The target is a protease complex subunit PrcB family protein from Actinomycetota.

Target sequence: MLTLLIAGRLVYTQVWGMGSERPIDWQDVTHRMGTIEFTRRVQGVYHSRASFERLVEATMPGRAPKPPPHDWAHDQIVVIALGPRSSTGYSLRILSVVERRRGIYVDAREKTPSLGESVTARVTYVYRLLSMPGKAKPVYVKLQGR

Starting binder sequence: MHTILFASRDEDAVEEAAERLHNANPDLDVISLDPDMSLDDIPDGTAFLRFDEELDRWTLTLARPA

A model of the two together, with the target as the first chain:
């Protein structure tokens, strides 16, 4: 009986562990600072105020918005930027952020304007800034184009 | 110059290589990129995983050696 119980637990653990995900304490912090005018696609991980400020300054020389206070000792910022769009009605939706054995997986999708949606014709910049615990693992962004 | 460190048709094999690279080099950032993203503006100290459409393989690539 103990042997069967141990064997059952081992099989259960192996099946459960092969695709296991853990929730991660992440936040969308995009709106904590002024708009960053990403003119190209950007996908990167930033572990310090200095490195993040360098990205934003390079993007907007001489007019970069100032980042708010952020706990850089414990958290990282993941930047996902899709580049400019010609109207409102576009956004980047974060569907999930999960930790797996080999890394942190961000599942994201661009929302485009719906049929019949009223939009304003102006240049917009579609991006997200995600705060999460840092220094853990590689970061994989899975962007769906819908 | 970017350097391909590992390539495989199996994404899981390349993710395993990325995990080993990160474990051996904790200061090196490892992130995925889409195939159509420009490689010109990747930060120093970054390794990146993407599907290389010319090689028909997943690649792990080091951006600018330290």

All structures come from a prediction model, and each outcome is computed by comparing their interface scores, not measured.

Step 1 applies E19W/D34V/S38D to the starting binder, our initial reference. Its helix residue E19 forms salt bridges with target R101 and R102; in a loop, D34 pairs with target R41 and S38 grazes R40. What happens to binding?

Prediction: Predicted affinity decreases sharply, and no reliable complex emerges. Removing acids that face arginines may be costly, though the mutations cannot be judged separately. The reference changes only when a variant improves on it, so it stays.

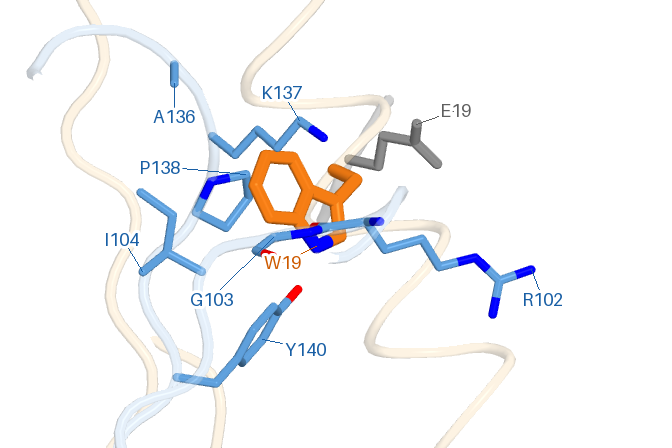
E19W near target R102, P138 and Y140, with the old side chain gray, the new one orange and target residues blue. The close-ups each come from a single predicted structure, whose polar contacts are dashed; only those that persist from model to model count as bonds in the text.

Step 2 is A18F, at a helix position that lightly touches target P138 and Y140. How does the larger side chain fare?

Prediction: This is a far poorer predicted binder, with no dependable placement. A phenyl ring probably crowds the space where the helix meets the target.

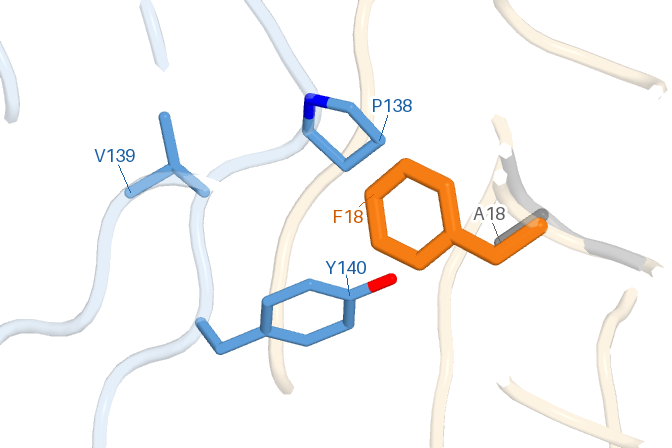
A18F beside target P138, V139 and Y140.

Step 3 combines I31K/D34A/M37Y. Binder I31, on the second strand, rests against target Q43, G44 and V139. D34 pairs with target R41, and loop residue M37 lies against R41, V42 and Q43. What follows?

Prediction: Predicted binding is greatly reduced, and the docking becomes uncertain. Charge at a packed position, a lost salt bridge and a bulkier loop could each contribute.

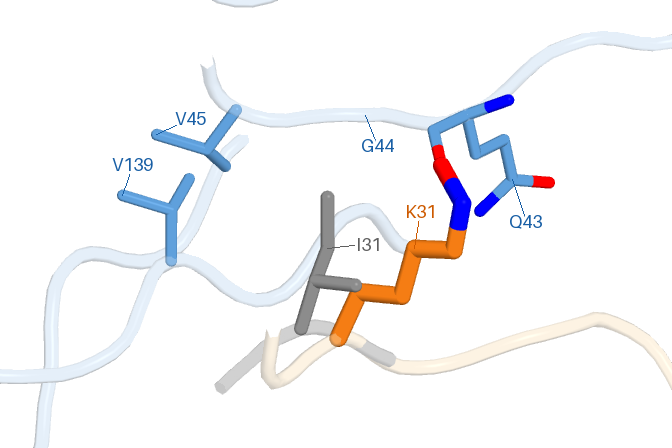
I31K with target Q43, G44, V45 and V139.

Step 4 tries L5I/D12E/M37E. Binder L5, on the first strand, has no lasting target contact, helix residue D12 makes a backbone hydrogen bond with target R102, and M37 covers target R41 through Q43. Is the variant better or worse?

Prediction: It is far inferior by the score and lacks a trustworthy pose. Glutamate may be a poor substitute for methionine's nonpolar packing, but that mutation is not isolated.

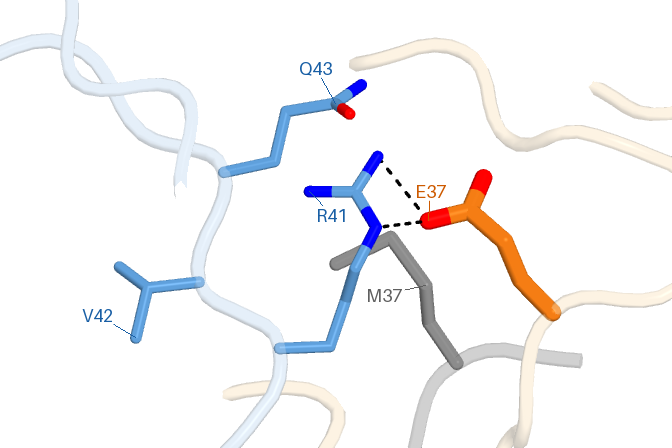
M37E beside target R41, V42 and Q43.

Step 5 makes L49V on the binder's third strand, where leucine only brushes target Y140. What does the shorter side chain do?

Prediction: Predicted affinity increases greatly. V49 now packs against target Y140. Valine's branched shape suits strands and may let this surface seat more closely on the ring. L49V is carried into the reference.

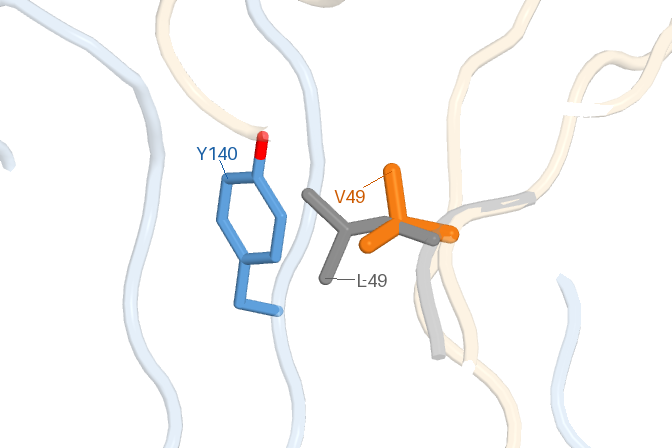
L49V next to target Y140.

Step 6 introduces D12E/E19F/V30I. In the reference, D12 has a salt bridge to target R102, while E19 pairs with R101 and leans on R102. Binder V30, on the second strand, contacts target P138 and shares backbone hydrogen bonding with V139. How does the variant compare?

Prediction: Predicted binding is improved, and all three mutations are kept. E12 scarcely reaches target R102, F19 lies against both arginines, and I30 retains valine's contacts. An aromatic face suits arginine's flat, charged end, and isoleucine may cover the proline better, but neither can be credited alone.

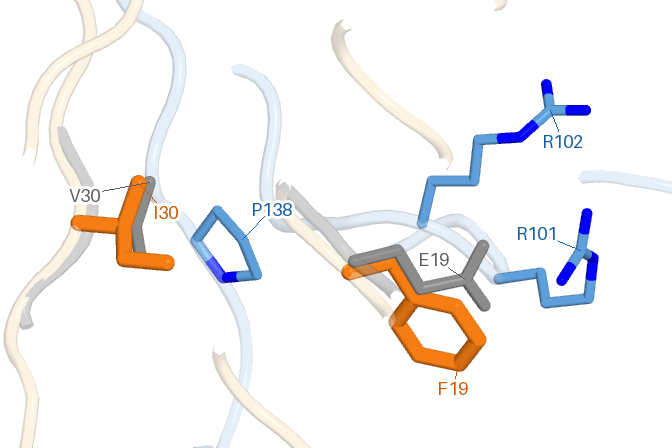
E19F and V30I with target R101, R102 and P138.

Step 7 tests E12W/D29H/I30V. Binder E12 skims target R102, loop residue D29 touches target V45 and hydrogen bonds to H47, and I30 sits on target P138. What is the effect?

Prediction: The set is predicted to impair binding severely. W12 packs against target R102, H29 touches H47 without the hydrogen bond, and V30 keeps the strand contacts. The binder shifts, losing E15's packing on target Y105 and E16's salt bridge to R102. The new contacts apparently fail to compensate.

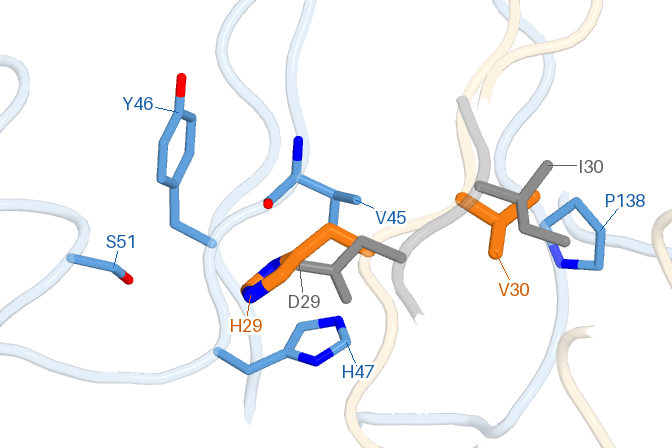
D29H and I30V near target V45, H47 and P138.

Step 8 is E15A/F19Y/S32E. Helix residue E15 hydrogen bonds to target Y105 and lies against Y105 and Y140, while F19 covers target R101 and R102. Strand residue S32 touches target Y140 and forms hydrogen bonds involving backbone atoms with Q43, V139 and V141. Which way does binding move?

Prediction: Predicted affinity decreases steeply, with no credible complex. Alanine cannot supply E15's hydrogen bond, and glutamate may be too long for serine's snug site.

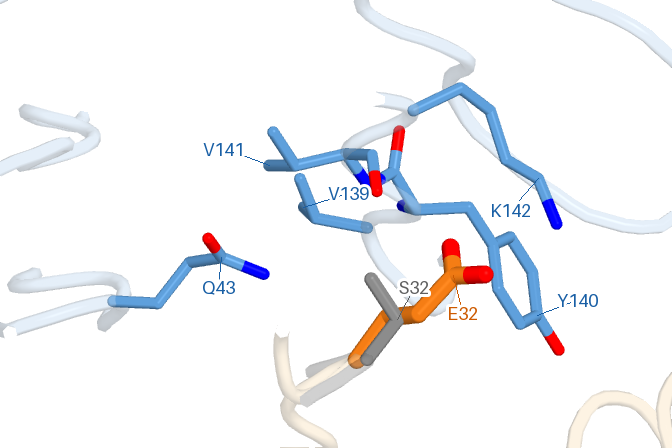
S32E among target Q43, V139, Y140 and V141.

Step 9 brings in I4V/L33Q/E54A. Binder I4, on the first strand, and E54, in a loop, make no regular target contact. Loop residue L33 just reaches target Q43. What is the result?

Prediction: The variant is superior by the score and becomes the reference. Q33 hydrogen bonds to the backbone of target Q43, which leucine's side chain cannot do. Binder I31 gains contact with target V45 as D29 loses it; D34's packing and D36's salt bridge with target R41 also disappear. The new bond plausibly helps, though V4 and A54 could act indirectly.

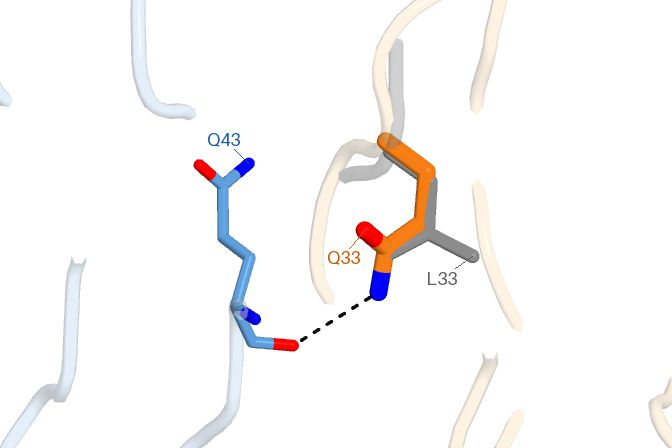
L33Q beside target Q43.

Step 10 makes E15V/F19S/H22Y along the helix. E15 engages target Y105 and Y140, and F19 the target's R101 and R102. Binder H22 nestles against target A136, K137 and P138, hydrogen bonding to the K137 backbone. How does this version do?

Prediction: It is a much poorer predicted binder, and its position is unresolved. Changing these anchors together probably sacrifices both hydrogen bonding and packing.

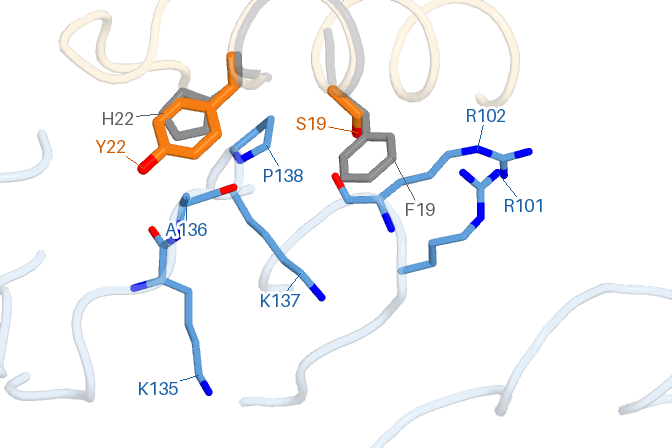
H22Y and F19S with target R101, R102, K137 and P138.

Step 11 is D34Y alone, replacing the binder's salt bridge partner for target R41. What does an aromatic ring do here?

Prediction: Predicted binding is drastically reduced, with no reliable pose. Lost charge pairing, added bulk or both could explain it. Valine and alanine also removed this charge, though alongside other mutations.

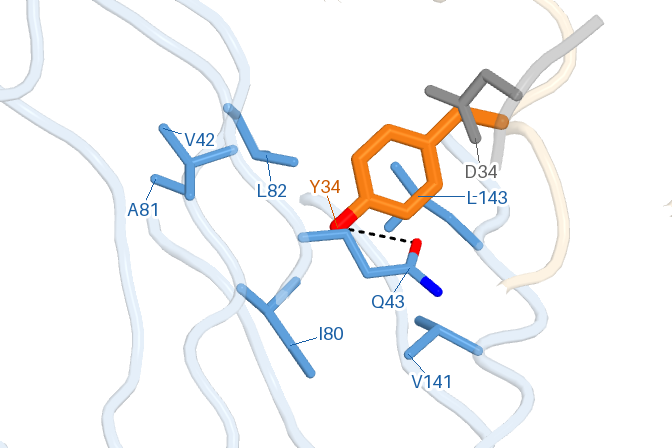
D34Y near target V42, Q43 and V141.

Step 12 tests F19Y, adding a hydroxyl to the ring that rests on target R101 and R102. Does it matter?

Prediction: Predicted binding is essentially unchanged, so F19 stays. Y19 contacts the same arginines, suggesting that either ring serves. Step 8's loss therefore more likely arose from E15A, S32E or both.

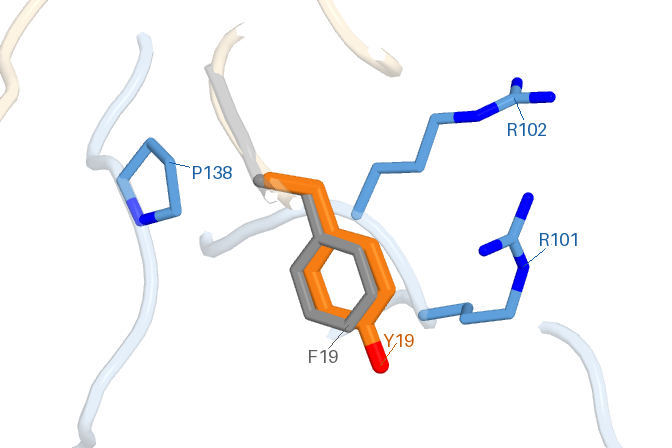
F19Y with target R101, R102 and P138.

Step 13 combines F19E/I31F/M37E. Binder F19 contacts target R101 and R102, I31 fits against target Q43, G44, V45 and V139, and M37 now leans only on R41. What happens?

Prediction: Predicted affinity decreases heavily, and no convincing complex forms. Glutamate at binder position 19 was compatible with a pose earlier, so suspicion falls more on crowding by F31 or lost packing at 37.

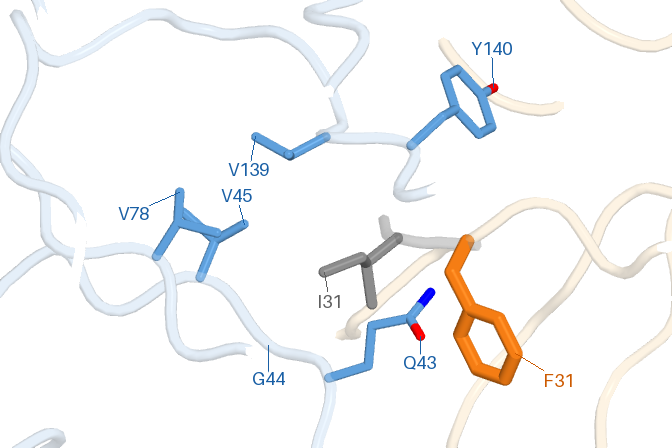
I31F among target Q43, G44, V45 and V139.

Step 14 tries F19M/I30V/D40P. Binder F19 lies on the target's arginine pair, I30 on target P138, and loop residue D40 only grazes target R40. How do these substitutions compare?

Prediction: They are far inferior by the score, leaving the binding mode uncertain. The first two partly undo step 6, and proline may distort the loop, but the contacts do not single out a cause.

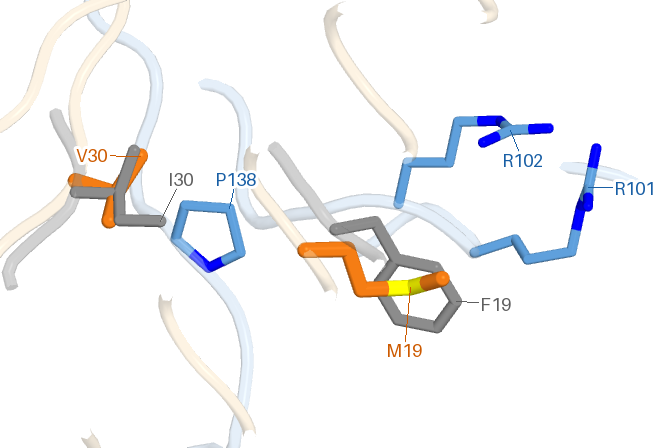
F19M and I30V near target R101, R102 and P138.

Step 15 makes E15F, where the binder's glutamate touches target Y105 and Y140 and hydrogen bonds to Y105. How does phenylalanine fare between the tyrosines?

Prediction: It is predicted to impair binding greatly, and the binder finds no dependable placement. Like alanine and valine before it, this side chain cannot accept a hydrogen bond, which appears to matter more than nonpolar surface.

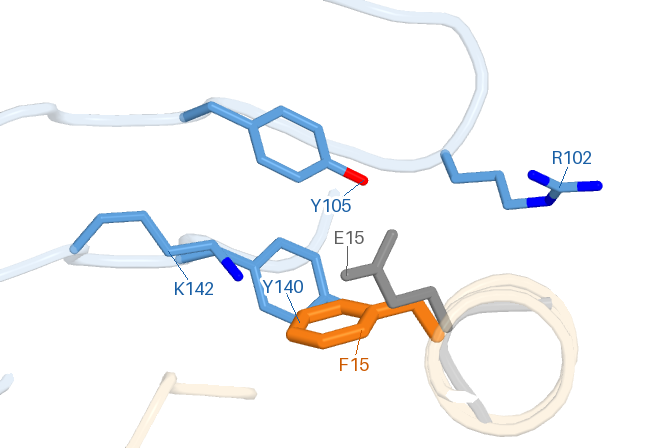
E15F with target R102, Y105, Y140 and K142.

Step 16 tests M37Y by itself, at the loop position resting on target R41. What changes?

Prediction: Predicted binding is strongly reduced. Y37 still touches target R41, but the binder moves. The rigid ring may not fit where flexible methionine does.

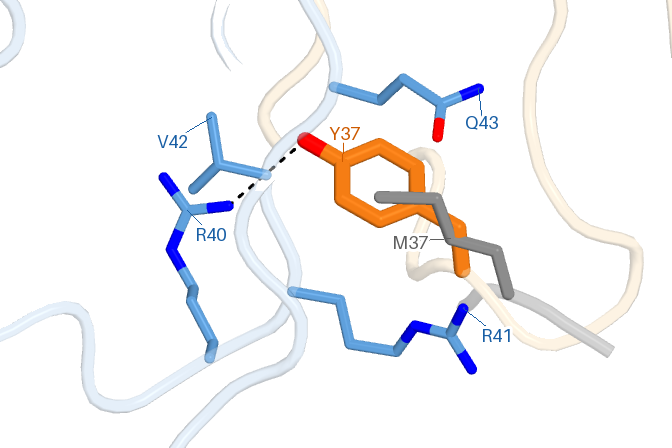
M37Y beside target R40, R41, V42 and Q43.

Step 17 isolates I31K, at the strand position contacting target Q43, G44, V45 and V139. What is its effect alone?

Prediction: The variant is a far poorer predicted binder, without a credible pose. Lysine probably places charge on a largely nonpolar patch and gives up isoleucine's compact fit. It may have been enough to explain step 3.

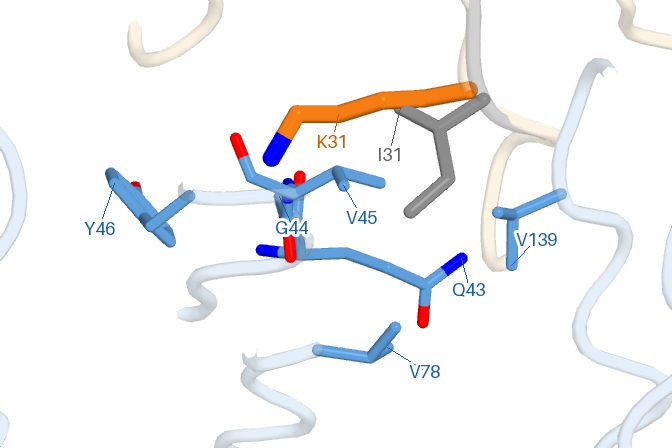
I31K with target Q43, G44, V45 and V139.

Step 18 applies E15M/E16Y/D40W. Binder E15 engages target Y105 and Y140, its helix neighbor E16 forms salt bridges with target R101 and R102, and D40 brushes target R40. What follows from replacing these acids?

Prediction: Predicted affinity decreases sharply, and the docking is unreliable. Losing the tyrosine hydrogen bond and the charge pairing on a basic surface is a likely reason.

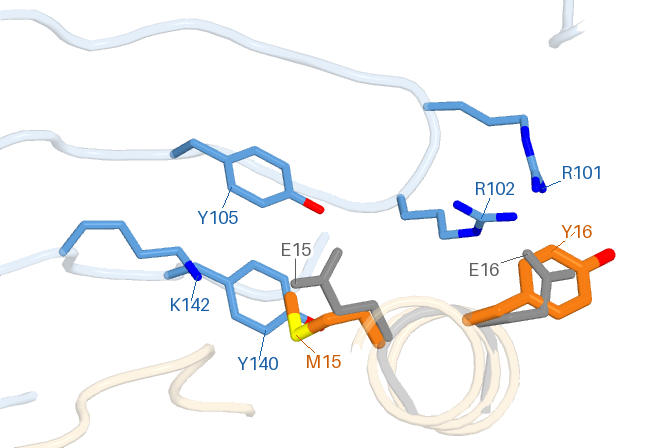
E15M and E16Y near target R101, R102, Y105 and Y140.

Step 19 is H22T/S32I/V49E. Binder H22 holds the target loop around K137, S32 hydrogen bonds along the paired strands, and both S32 and V49 touch target Y140. How does the variant rank?

Prediction: It is far inferior by the score, with no trustworthy complex. Threonine may fall short of the loop, isoleucine lacks serine's hydroxyl, and glutamate puts charge at a nonpolar contact. Their shares cannot be separated.

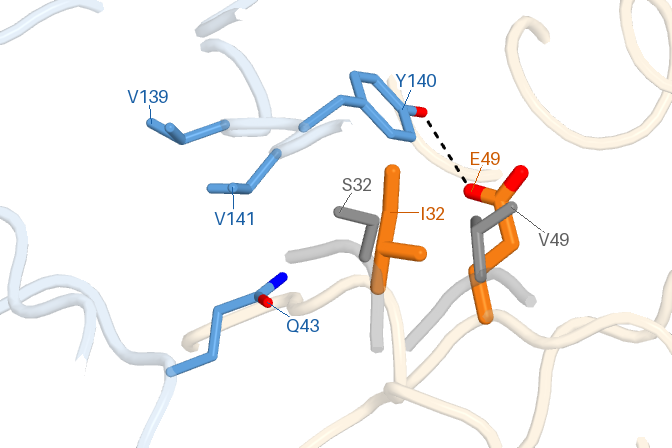
S32I and V49E with target Q43, V139, Y140 and V141.

The best design is the reference from step 9, carrying I4V/D12E/E19F/V30I/L33Q/L49V/E54A. It is a far better predicted binder than the start, and its interface is modelled with confidence.

Final binder sequence: MHTVLFASRDEEAVEEAAFRLHNANPDLDIISQDPDMSLDDIPDGTAFVRFDEALDRWTLTLARPA

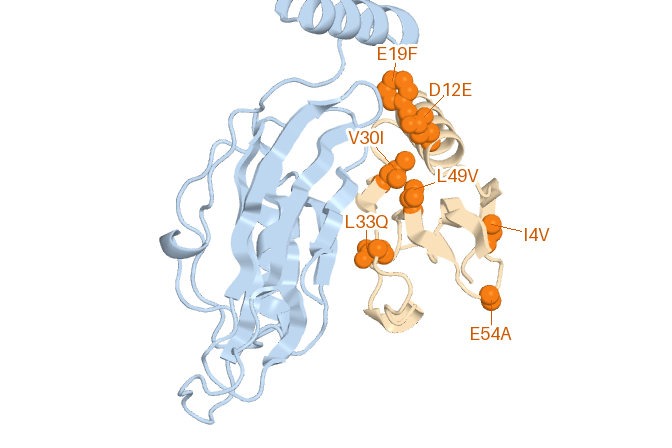
The final complex, with the target pale blue, the binder pale orange and side chains that differ from the start as orange spheres.

The predictions favor a binder strand paired with target V139 and lined with compact side chains: I30 on target P138, I31 on the patch from Q43 to V45, and a small, hydrogen bonding S32. Beside it, they favor V49 against target Y140 and, less certainly, polar Q33 reaching the Q43 backbone.

On the helix, the preferred design has E15 bonding to target Y105, phenylalanine or tyrosine at 19 against R101 and R102, and H22 at the K137 loop. Binder acids meet the target's basic rim: E11 with K142, E16 with R101 and R102, D34 with R41, and D41 with R40. Flexible M37 also rests on target R41.

The clearest things to avoid, each predicted to impair binding on its own, are phenylalanine at binder position 15 or 18, lysine at 31, and tyrosine at 34 or 37.